# Antibody substitutions against a DUF6894 protein

The target is a DUF6894 domain-containing protein from *Bradyrhizobium*.

Target (residues unprefixed): MPTIYFDILNDADTIIDDEGVELPDTCVAPQMALELLGQAILDGSRRGTPGVTKLELRDQNGPFLRVSAAVVIEKL

Starting Fv (heavy chain H:, light chain L:, each numbered sequentially): VH: QITLKESGPTLVKPTQTLTLTCTFSGFSFSESLVKLSWIRQPPGKALEWLASILREVFKFYNPSLKSRLTVTKDTSKNQVVLTMTNMDPVDTATYYCARLLGGYFDYWGQGTLVTVSS VL: DIQMTQSPSSLSTSVGDRVTITCRASQDINKVLAWYQQKPGKAPKLLIYDASTLQSGVASRFSGSGSGTDFTFTISSLQPEDVATYFCQQHKLFSTTFGQGTKLEIK

Structure prediction before any mutation:
Amino acid sequence: MPTIYFDILNDADTIIDDEGVELPDTCVAPQMALELLGQAILDGSRRGTPGVTKLELRDQNGPFLRVSAAVVIEKL
Amino acid sequence: QITLKESGPTLVKPTQTLTLTCTFSGFSFSESLVKLSWIRQPPGKALEWLASILREVFKFYNPSLKSRLTVTKDTSKNQVVLTMTNMDPVDTATYYCARLLGGYFDYWGQGTLVTVSS
Amino acid sequence: DIQMTQSPSSLSTSVGDRVTITCRASQDINKVLAWYQQKPGKAPKLLIYDASTLQSGVASRFSGSGSGTDFTFTISSLQPEDVATYFCQQHKLFSTTFGQGTKLEIK
């Protein structure tokens, strides 16, 4: 069962996942990444307009998936 | 009704590993965006955040203590467990379990005093 | 890492007086700041979140204001039951920092 690491990256801060998660089915990793990205965006939006937030998934062979989001506020 | 209660040893010898359990009720940890957190307070001193766990799998640690801490969720028992290695007398504190929602701790356990002494 | 500095560290005043406590963040935290009350031997109690929003069940004599780096907590008319330590808290990217606290006593 592979261990997947979920690193959080933005322009100012980086959180490196040293513990990881053992996943019985790696097909769920993208959905889990999107959920954690949503939490990071929510935390960032409370502090004002954040920059681009990225999650990078890696295993023992290195990075293999990245999900990214930015919040754009457009006054009309 | 939301409740949180800390349990574990009240006396630990230096170098030993501390294991504390937070038992919670009144909310769904798996179906919410809440985190459970461990926070300590040495007597007469400031609160210090130790660790948080989200969705039973995502774990966040105070960087200054990260090498000594492990937080886990027991999915069958509504329990979150903190393990802290290599205890020292300076780690004597009241240890709290608290619920983090929206960036704020809205519910706290009553705390458990852990004394590290020979 | 965001440092939270409270002022004053202790305060002794009279029933009915206005109490003001300040908290300064080392970085801009917008309004993501909470205030807690802790009575001796008890767990902290959330009073104010988002800098100025009263938690449900909290007396209206408690208030908060500020944004960015400078925040103020006020008790408009001190009551005997308000003797406690008060502290601020911020949260950023899943990590949390607390102020060192302000011990409030009655003369």
């Amino acid at each position: 069962m592979p261990t997947i690491y979920f690193d959080i990256l933005n322009d100012a801060d980086t959180i490196i996942d040293d513990e990881g998660v053992e996943l019985p089915d790696t097909c769920v990793a993208p959905q889990m990444a999107l959920e954690l990205l949503g939490q990071a965006i929510l935390d960032g939006s409370r502090r004002g307009t954040p920059g681009v937030t990225k999650l990078e998934l890696r295993d023992q062979n290195g990075p293999f998936l990245r999900v990214s989001a930015a919040v754009v506020i457009e006054k009309l | 009704q939301i409740t949180l209660k800390e349990s574990g040893p009240t006396l630990v010898k230096p170098t030993q590993t501390l294991t504390l359990t937070c038992t919670f009720s009144g909310f769904s940890f798996s179906e919410s965006l809440v985190k459970l957190s461990w926070i300590r307070q040495p007597p007469g001193k400031a609160l210090e955040w130790l660790a948080s766990i989200l969705r039973e799998v995502f774990k966040f640690y105070n960087p200054s203590l990260k090498s000594r801490l492990t937080v886990t969720k027991d999915t069958s028992k509504n329990q979150v467990v903190l393990t802290m290695t290599n205890m020292d007398p300076v780690d004597t504190a009241t240890y709290y379990c608290a619920r983090l929602l929206g960036g704020y701790f809205d519910y706290w356990g009553q705390g458990t005093l852990v004394t590290v002494s020979s | 890492d965001i440092q939270m500095t409270q002022s004053p560290s202790s305060l002794s005043t009279s029933v009915g007086d206005r109490v003001t406590i300040t908290c300064r963040a080392s970085q801009d935290i917008n309004k993501v700041l909470a205030w807690y009350q802790q009575k001796p031997g008890k767990a902290p109690k959330l009073l104010i979140y988002d800098a100025s929003t009263l938690q449900s069940g909290v007396a209206s004599r408690f208030s908060g204001s500020g944004s960015g780096t400078d925040f103020t907590f006020t008790i408009s008319s001190l009551q005997p039951e308000d003797v406690a330590t008060y502290f601020c808290q911020q949260h950023k990217l899943f990590s949390t920092t607390f102020g060192q606290g302000t011990k409030l006593e009655i003369k």

All structures and substitution effects here come from computational prediction, not measurement.

## The light-chain loops and CDR-H2

What happens when L:F94V shrinks a CDR-L3 residue that rests against I8, L36, Q39 and A40? Predicted binding is reduced, so the starting design remains the template, the best design so far. The variant cannot be placed reliably, leaving the cause open.

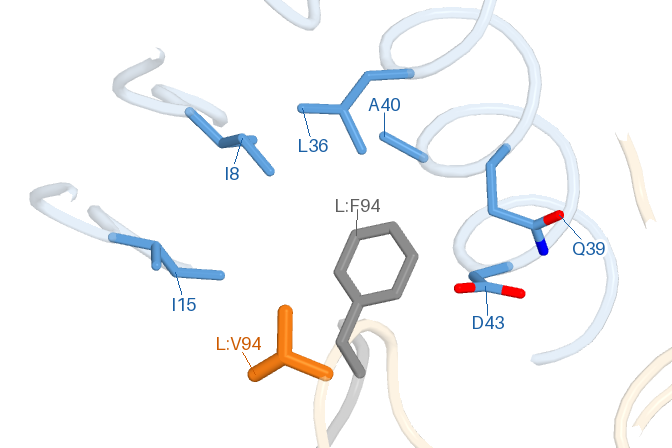
L:F94V near I8, L36, Q39 and A40, with the old side chain gray, the new one orange and target residues blue. Throughout, dashed lines are the polar contacts of just the one model drawn; the text counts only contacts that most of the models share.

How does L:F94R fare among those same neighbors? It too is predicted to be deleterious, with no dependable pose. A charge may be costly in this largely nonpolar patch.

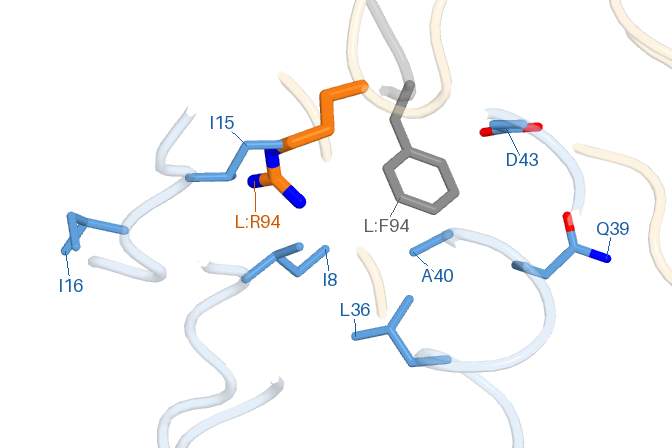
L:F94R laid onto the template's pose, near I8, L36 and Q39.

H:R55 pairs with E35, L:N30 touches R47 and hydrogen-bonds to the R46 backbone, and L:K92 pairs with D13 while lying against R47. What do H:R55S, L:N30G and L:K92T do together? They bring a predicted loss and an uncertain pose. Removing several polar anchors may be responsible.

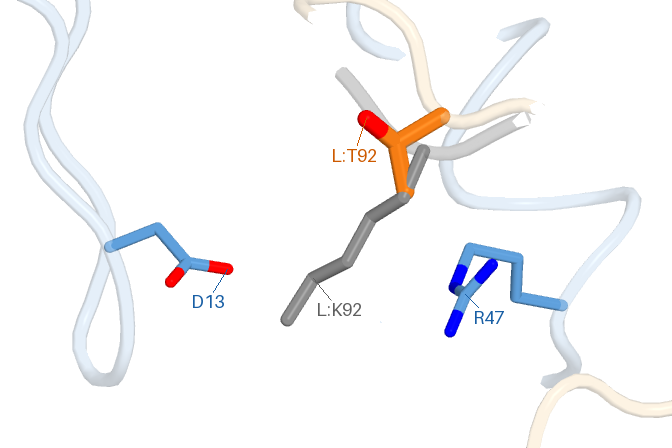
L:K92T laid onto the template's pose, beside D13 and R47.

L:H91 hydrogen-bonds to R47 through its backbone. Does L:H91R matter? The variant is predicted to bind more weakly. Its placement is unresolved, but extra positive charge near R46 and R47 is plausibly unfavorable.

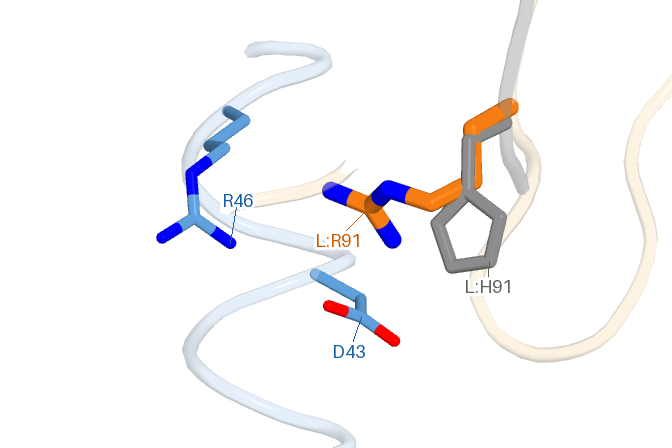
L:H91R laid onto the template's pose, near D43 and R46.

What follows from H:R55L alone, at the CDR-H2 salt bridge to E35? Predicted binding is improved, and this variant becomes the template. Leucine packs against E35, H:L33 reaches L42 and H:F60 meets I8 and I15, while L:F94 leaves L36. The broader nonpolar contact seems to outweigh the lost charge pair.

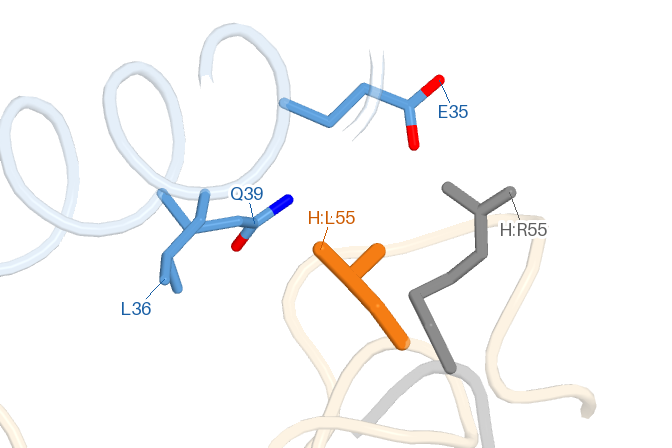
H:R55L beside E35, L36 and Q39.

## Around I15, Q39 and D43

H:S32 has no steady partner, and L:F94 now touches I8 and A40. What is the effect of H:S32L with L:F94S? The pair is predicted to boost binding, and both are carried forward. H:L32 only grazes Q39, whereas L:S94 contacts I15 and hydrogen-bonds to D13. H:F58 gains V21 and H:F60 loses I8. Serine offers a small hydrogen-bond donor, unlike valine or the long arginine, which may suit this spot. However, the template has changed since those variants, and neither substitution is isolated.

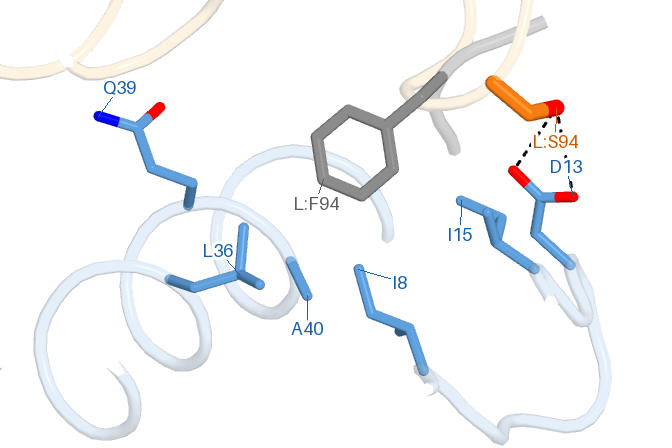
L:F94S among I8, D13, I15 and A40.

H:L33 contacts L42 and Q39, and H:F60 contacts I15. L:L93 sits against I15, A40 and D43, with a backbone hydrogen bond to D43. How do H:L33V, H:F60V and L:L93W fare? The result is a large predicted loss. The valines merely brush Q39 and I15, tryptophan spreads onto I8 and Q39, and H:F58 trades V21 and M32 for I8. Redistributing bulk probably spoils the fit, despite tryptophan's wider reach.

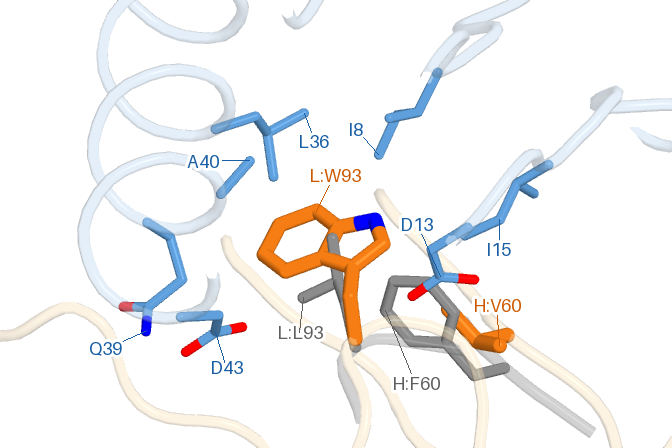
L:L93W and H:F60V near I8, I15, A40 and D43.

What about L:L93E at that same site, with L:D50T replacing a salt-bridge partner of R46? Predicted binding is sharply reduced, and no reliable pose emerges. Glutamate could repel D43, and threonine cannot balance the charge of R46.

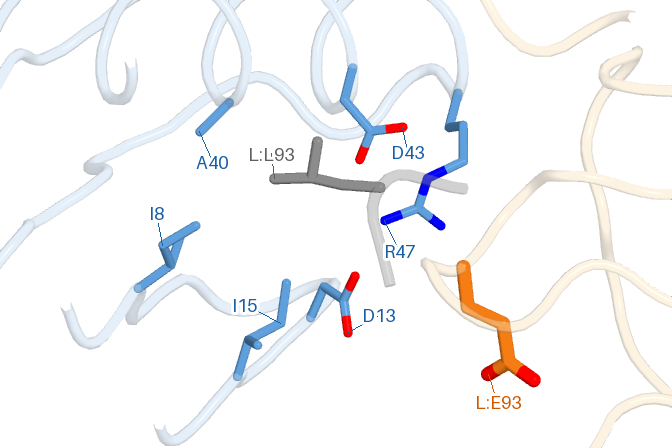
L:L93E laid onto the template's pose, near I15, A40 and D43.

H:V57 touches V21, H:K59 pairs with E19, and L:L93 still lies against I15, A40 and D43. What do H:V57L, H:K59H and L:L93H do? The variant is predicted to bind much more weakly. The binder shifts: H:L57 meets M32, L:H93 moves to I16 and D18, and H:H59 has no stable partner. H:Y61 also loses its hydrogen bond to E19, suggesting that the anchors setting the orientation are disrupted.

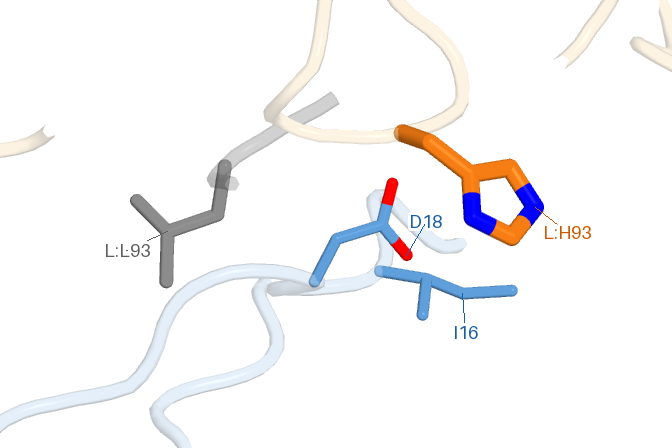
L:L93H beside I16 and D18, with the old binder laid onto the new pose.

H:L32 grazes Q39, H:L33 rests on L42, and the backbones of H:L33 and H:G102 hydrogen-bond to Q39 and R46, respectively. What comes of H:L32S, H:L33G and H:G102E? Together they give a predicted gain and form the new template. The restored H:S32 hydrogen-bonds to Q39, while H:G33 only skims Q39 and H:E102 skims R46. The L:D50 salt bridge to R46 and the H:F58 contact with V21 disappear. Glycine may let CDR-H1 settle differently, but the contacts do not clearly explain the gain.

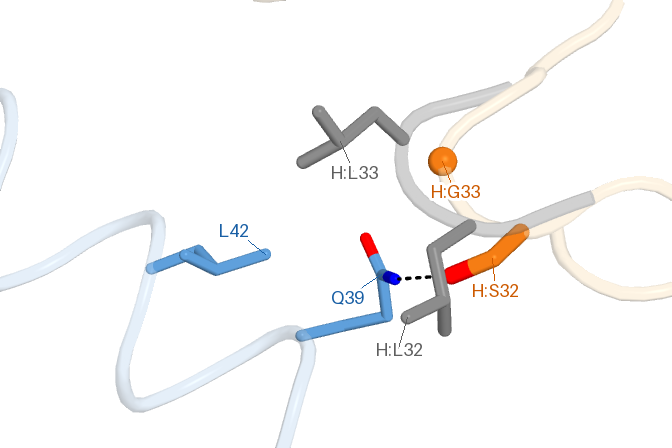
H:L33G and H:L32S beside Q39 and L42.

With H:S32 bonded to Q39 and L:Q90 just reaching R47, what do H:S32T and L:Q90Y change? Predicted binding is essentially unchanged, and the template stays. Threonine makes only slight contact with Q39, while tyrosine packs against R47 and L:K92 ceases to. These effects may offset each other.

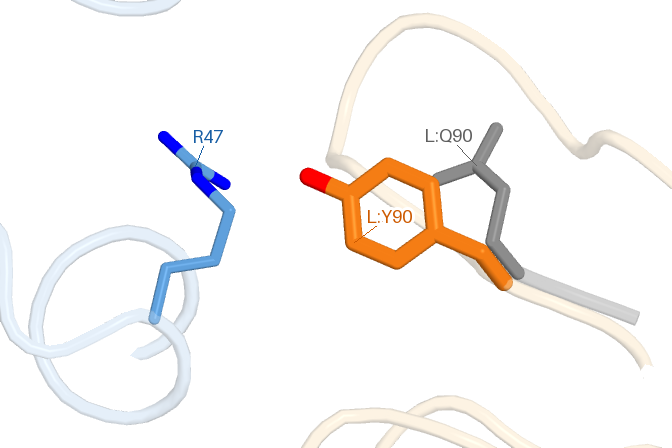
L:Q90Y beside R47.

How does H:S32P alone fare in place of that Q39-bonded serine? It is predicted to be neutral and is not kept. Proline hardly meets Q39, but the H:G33 backbone now bonds to it, perhaps making the serine hydroxyl dispensable.

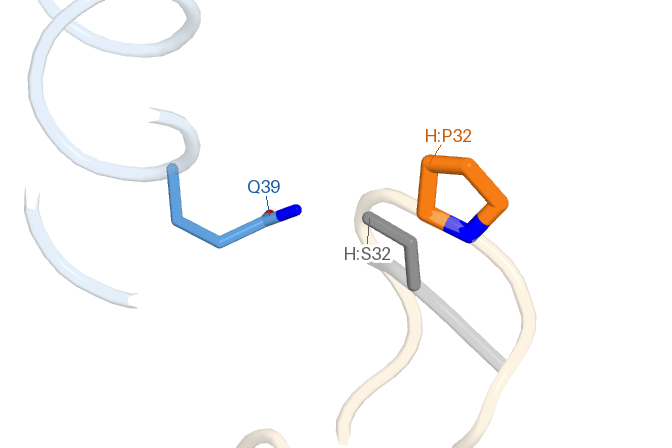
H:S32P beside Q39.

## The F6 patch and the charged edges

H:F58 covers F6, M32 and L36, while L:K92 pairs with D13 and leans on R47. What results from H:F58V with L:K92R? They are predicted to diminish binding. Valine retains only L36. Arginine keeps lysine's partners and bonds to the A12 backbone, but brings its charge close to R47. Lost aromatic packing, repulsion or both could account for this.

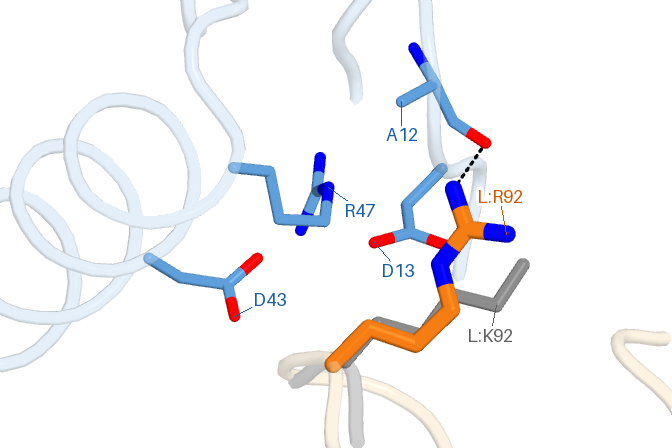
L:K92R among A12, D13, D43 and R47.

H:E56 makes no lasting target contact. Does reversing its charge with H:E56K matter? The substitution is predicted to be neutral, so the template stands. Lysine also finds no partner, and the position probably lies too far out for its charge to count.

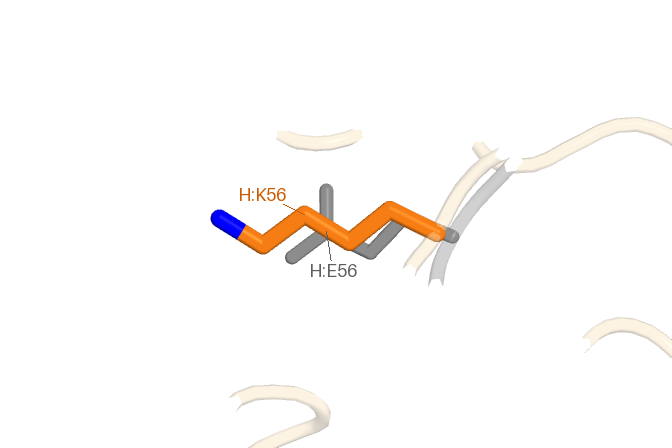
H:E56K, with no target residue close enough to draw.

H:K59 forms a salt bridge with E19, and L:N30 bonds to the R46 backbone while touching R47. How do H:K59R and L:N30I fare? They are predicted to be strongly deleterious. Arginine keeps E19 and adds a bond to the G20 backbone, and H:E102 now pairs with R46. Isoleucine still touches R47, but its side chain cannot hydrogen-bond. The missing bond to R46 is a plausible cause, though the substitutions are not tested separately.

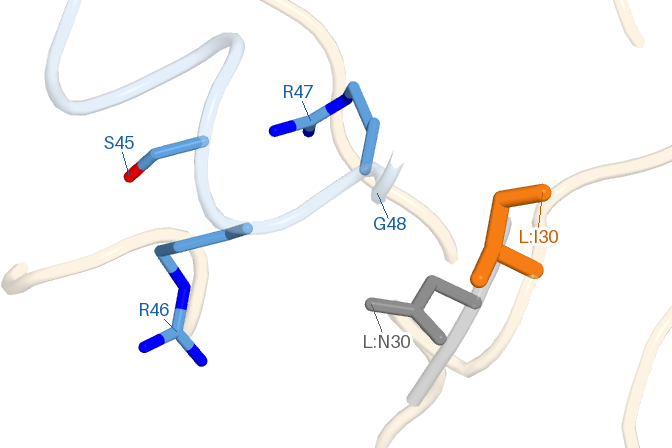
L:N30I beside S45, R46, R47 and G48.

What if H:F58V, at the F6, M32 and L36 patch, comes with L:I29Y, where isoleucine only brushes R47? A large predicted loss follows. Valine gives up M32, tyrosine reaches A12, and the pose shifts. L:N30 loses its contacts with R46 and R47, and L:V32 leaves R46. The bulky tyrosine may dislodge CDR-L1, compounding the thinner heavy-chain packing.

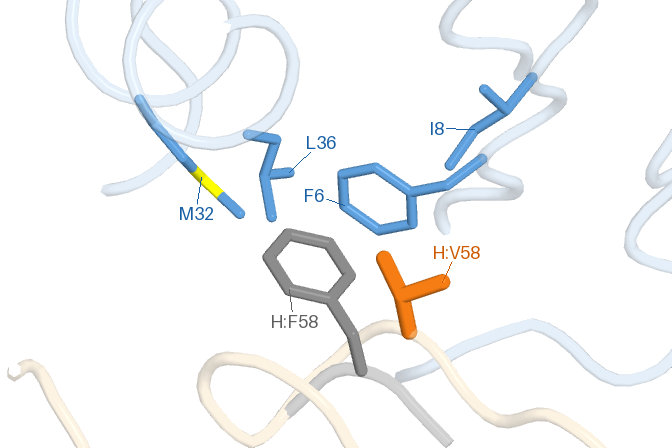
H:F58V among F6, I8, M32 and L36.

H:L55 rests on E35, L:K92 engages D13 and R47, and L:L93 contacts A40 and D43. What do H:L55R, L:K92T and L:L93H do? Predicted binding is greatly reduced. Arginine regains the E35 salt bridge, and histidine keeps leucine's contacts and adds I8, but threonine loses the D13 salt bridge. That loss may add to the cost of undoing H:R55L, which on its own is predicted to be beneficial.

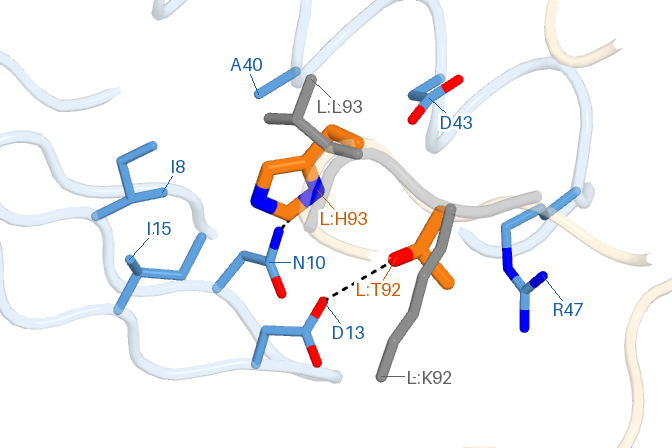
L:L93H and L:K92T near I8, D13, A40, D43 and R47.

## The whole interface

The best design carries H:L33G, H:R55L, H:G102E and L:F94S, with H:S32 back as it began. It is predicted to bind much more tightly than the start, and its modelled interface is moderately confident.

Final Fv: VH: QITLKESGPTLVKPTQTLTLTCTFSGFSFSESGVKLSWIRQPPGKALEWLASILLEVFKFYNPSLKSRLTVTKDTSKNQVVLTMTNMDPVDTATYYCARLLEGYFDYWGQGTLVTVSS VL: DIQMTQSPSSLSTSVGDRVTITCRASQDINKVLAWYQQKPGKAPKLLIYDASTLQSGVASRFSGSGSGTDFTFTISSLQPEDVATYFCQQHKLSSTTFGQGTKLEIK

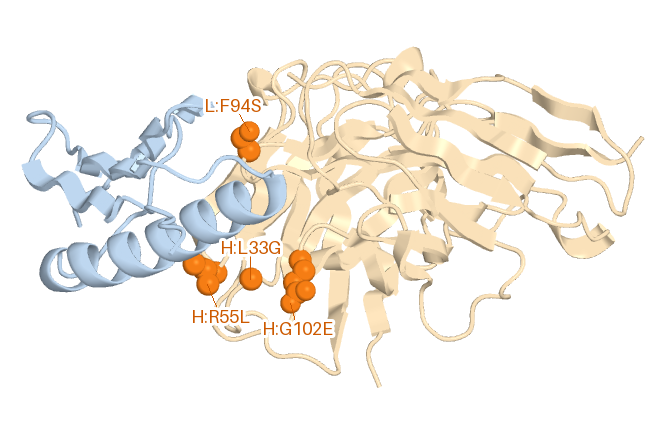
The final complex, with the target pale blue, the binder pale orange and side chains that differ from the start as orange spheres.

The predictions favor nonpolar packing from CDR-H2: aromatic H:F58 over F6, M32 and L36, H:F60 on I15, H:V57 on V21, and leucine over arginine at H:55. CDR-L3 contributes a medium-sized nonpolar L:L93 against A40 and D43, next to a small polar L:S94 that bonds to D13.

Around this packing, they favor keeping the polar anchors: H:K59 and H:Y61 at E19, H:K66 at D18, L:K92 at D13, and L:N30 at the R46 backbone. H:32 and H:56 appear tolerant of change.

They disfavor shrinking the CDR-H2 phenylalanines, removing the L:N30 hydrogen bond, enlarging L:I29, placing arginine at L:91, putting valine or arginine at L:94, and giving L:93 an aromatic or acidic side chain. Most of these preferences rest on combined substitutions, so leucine at H:55 is the only predicted gain traced to a single residue.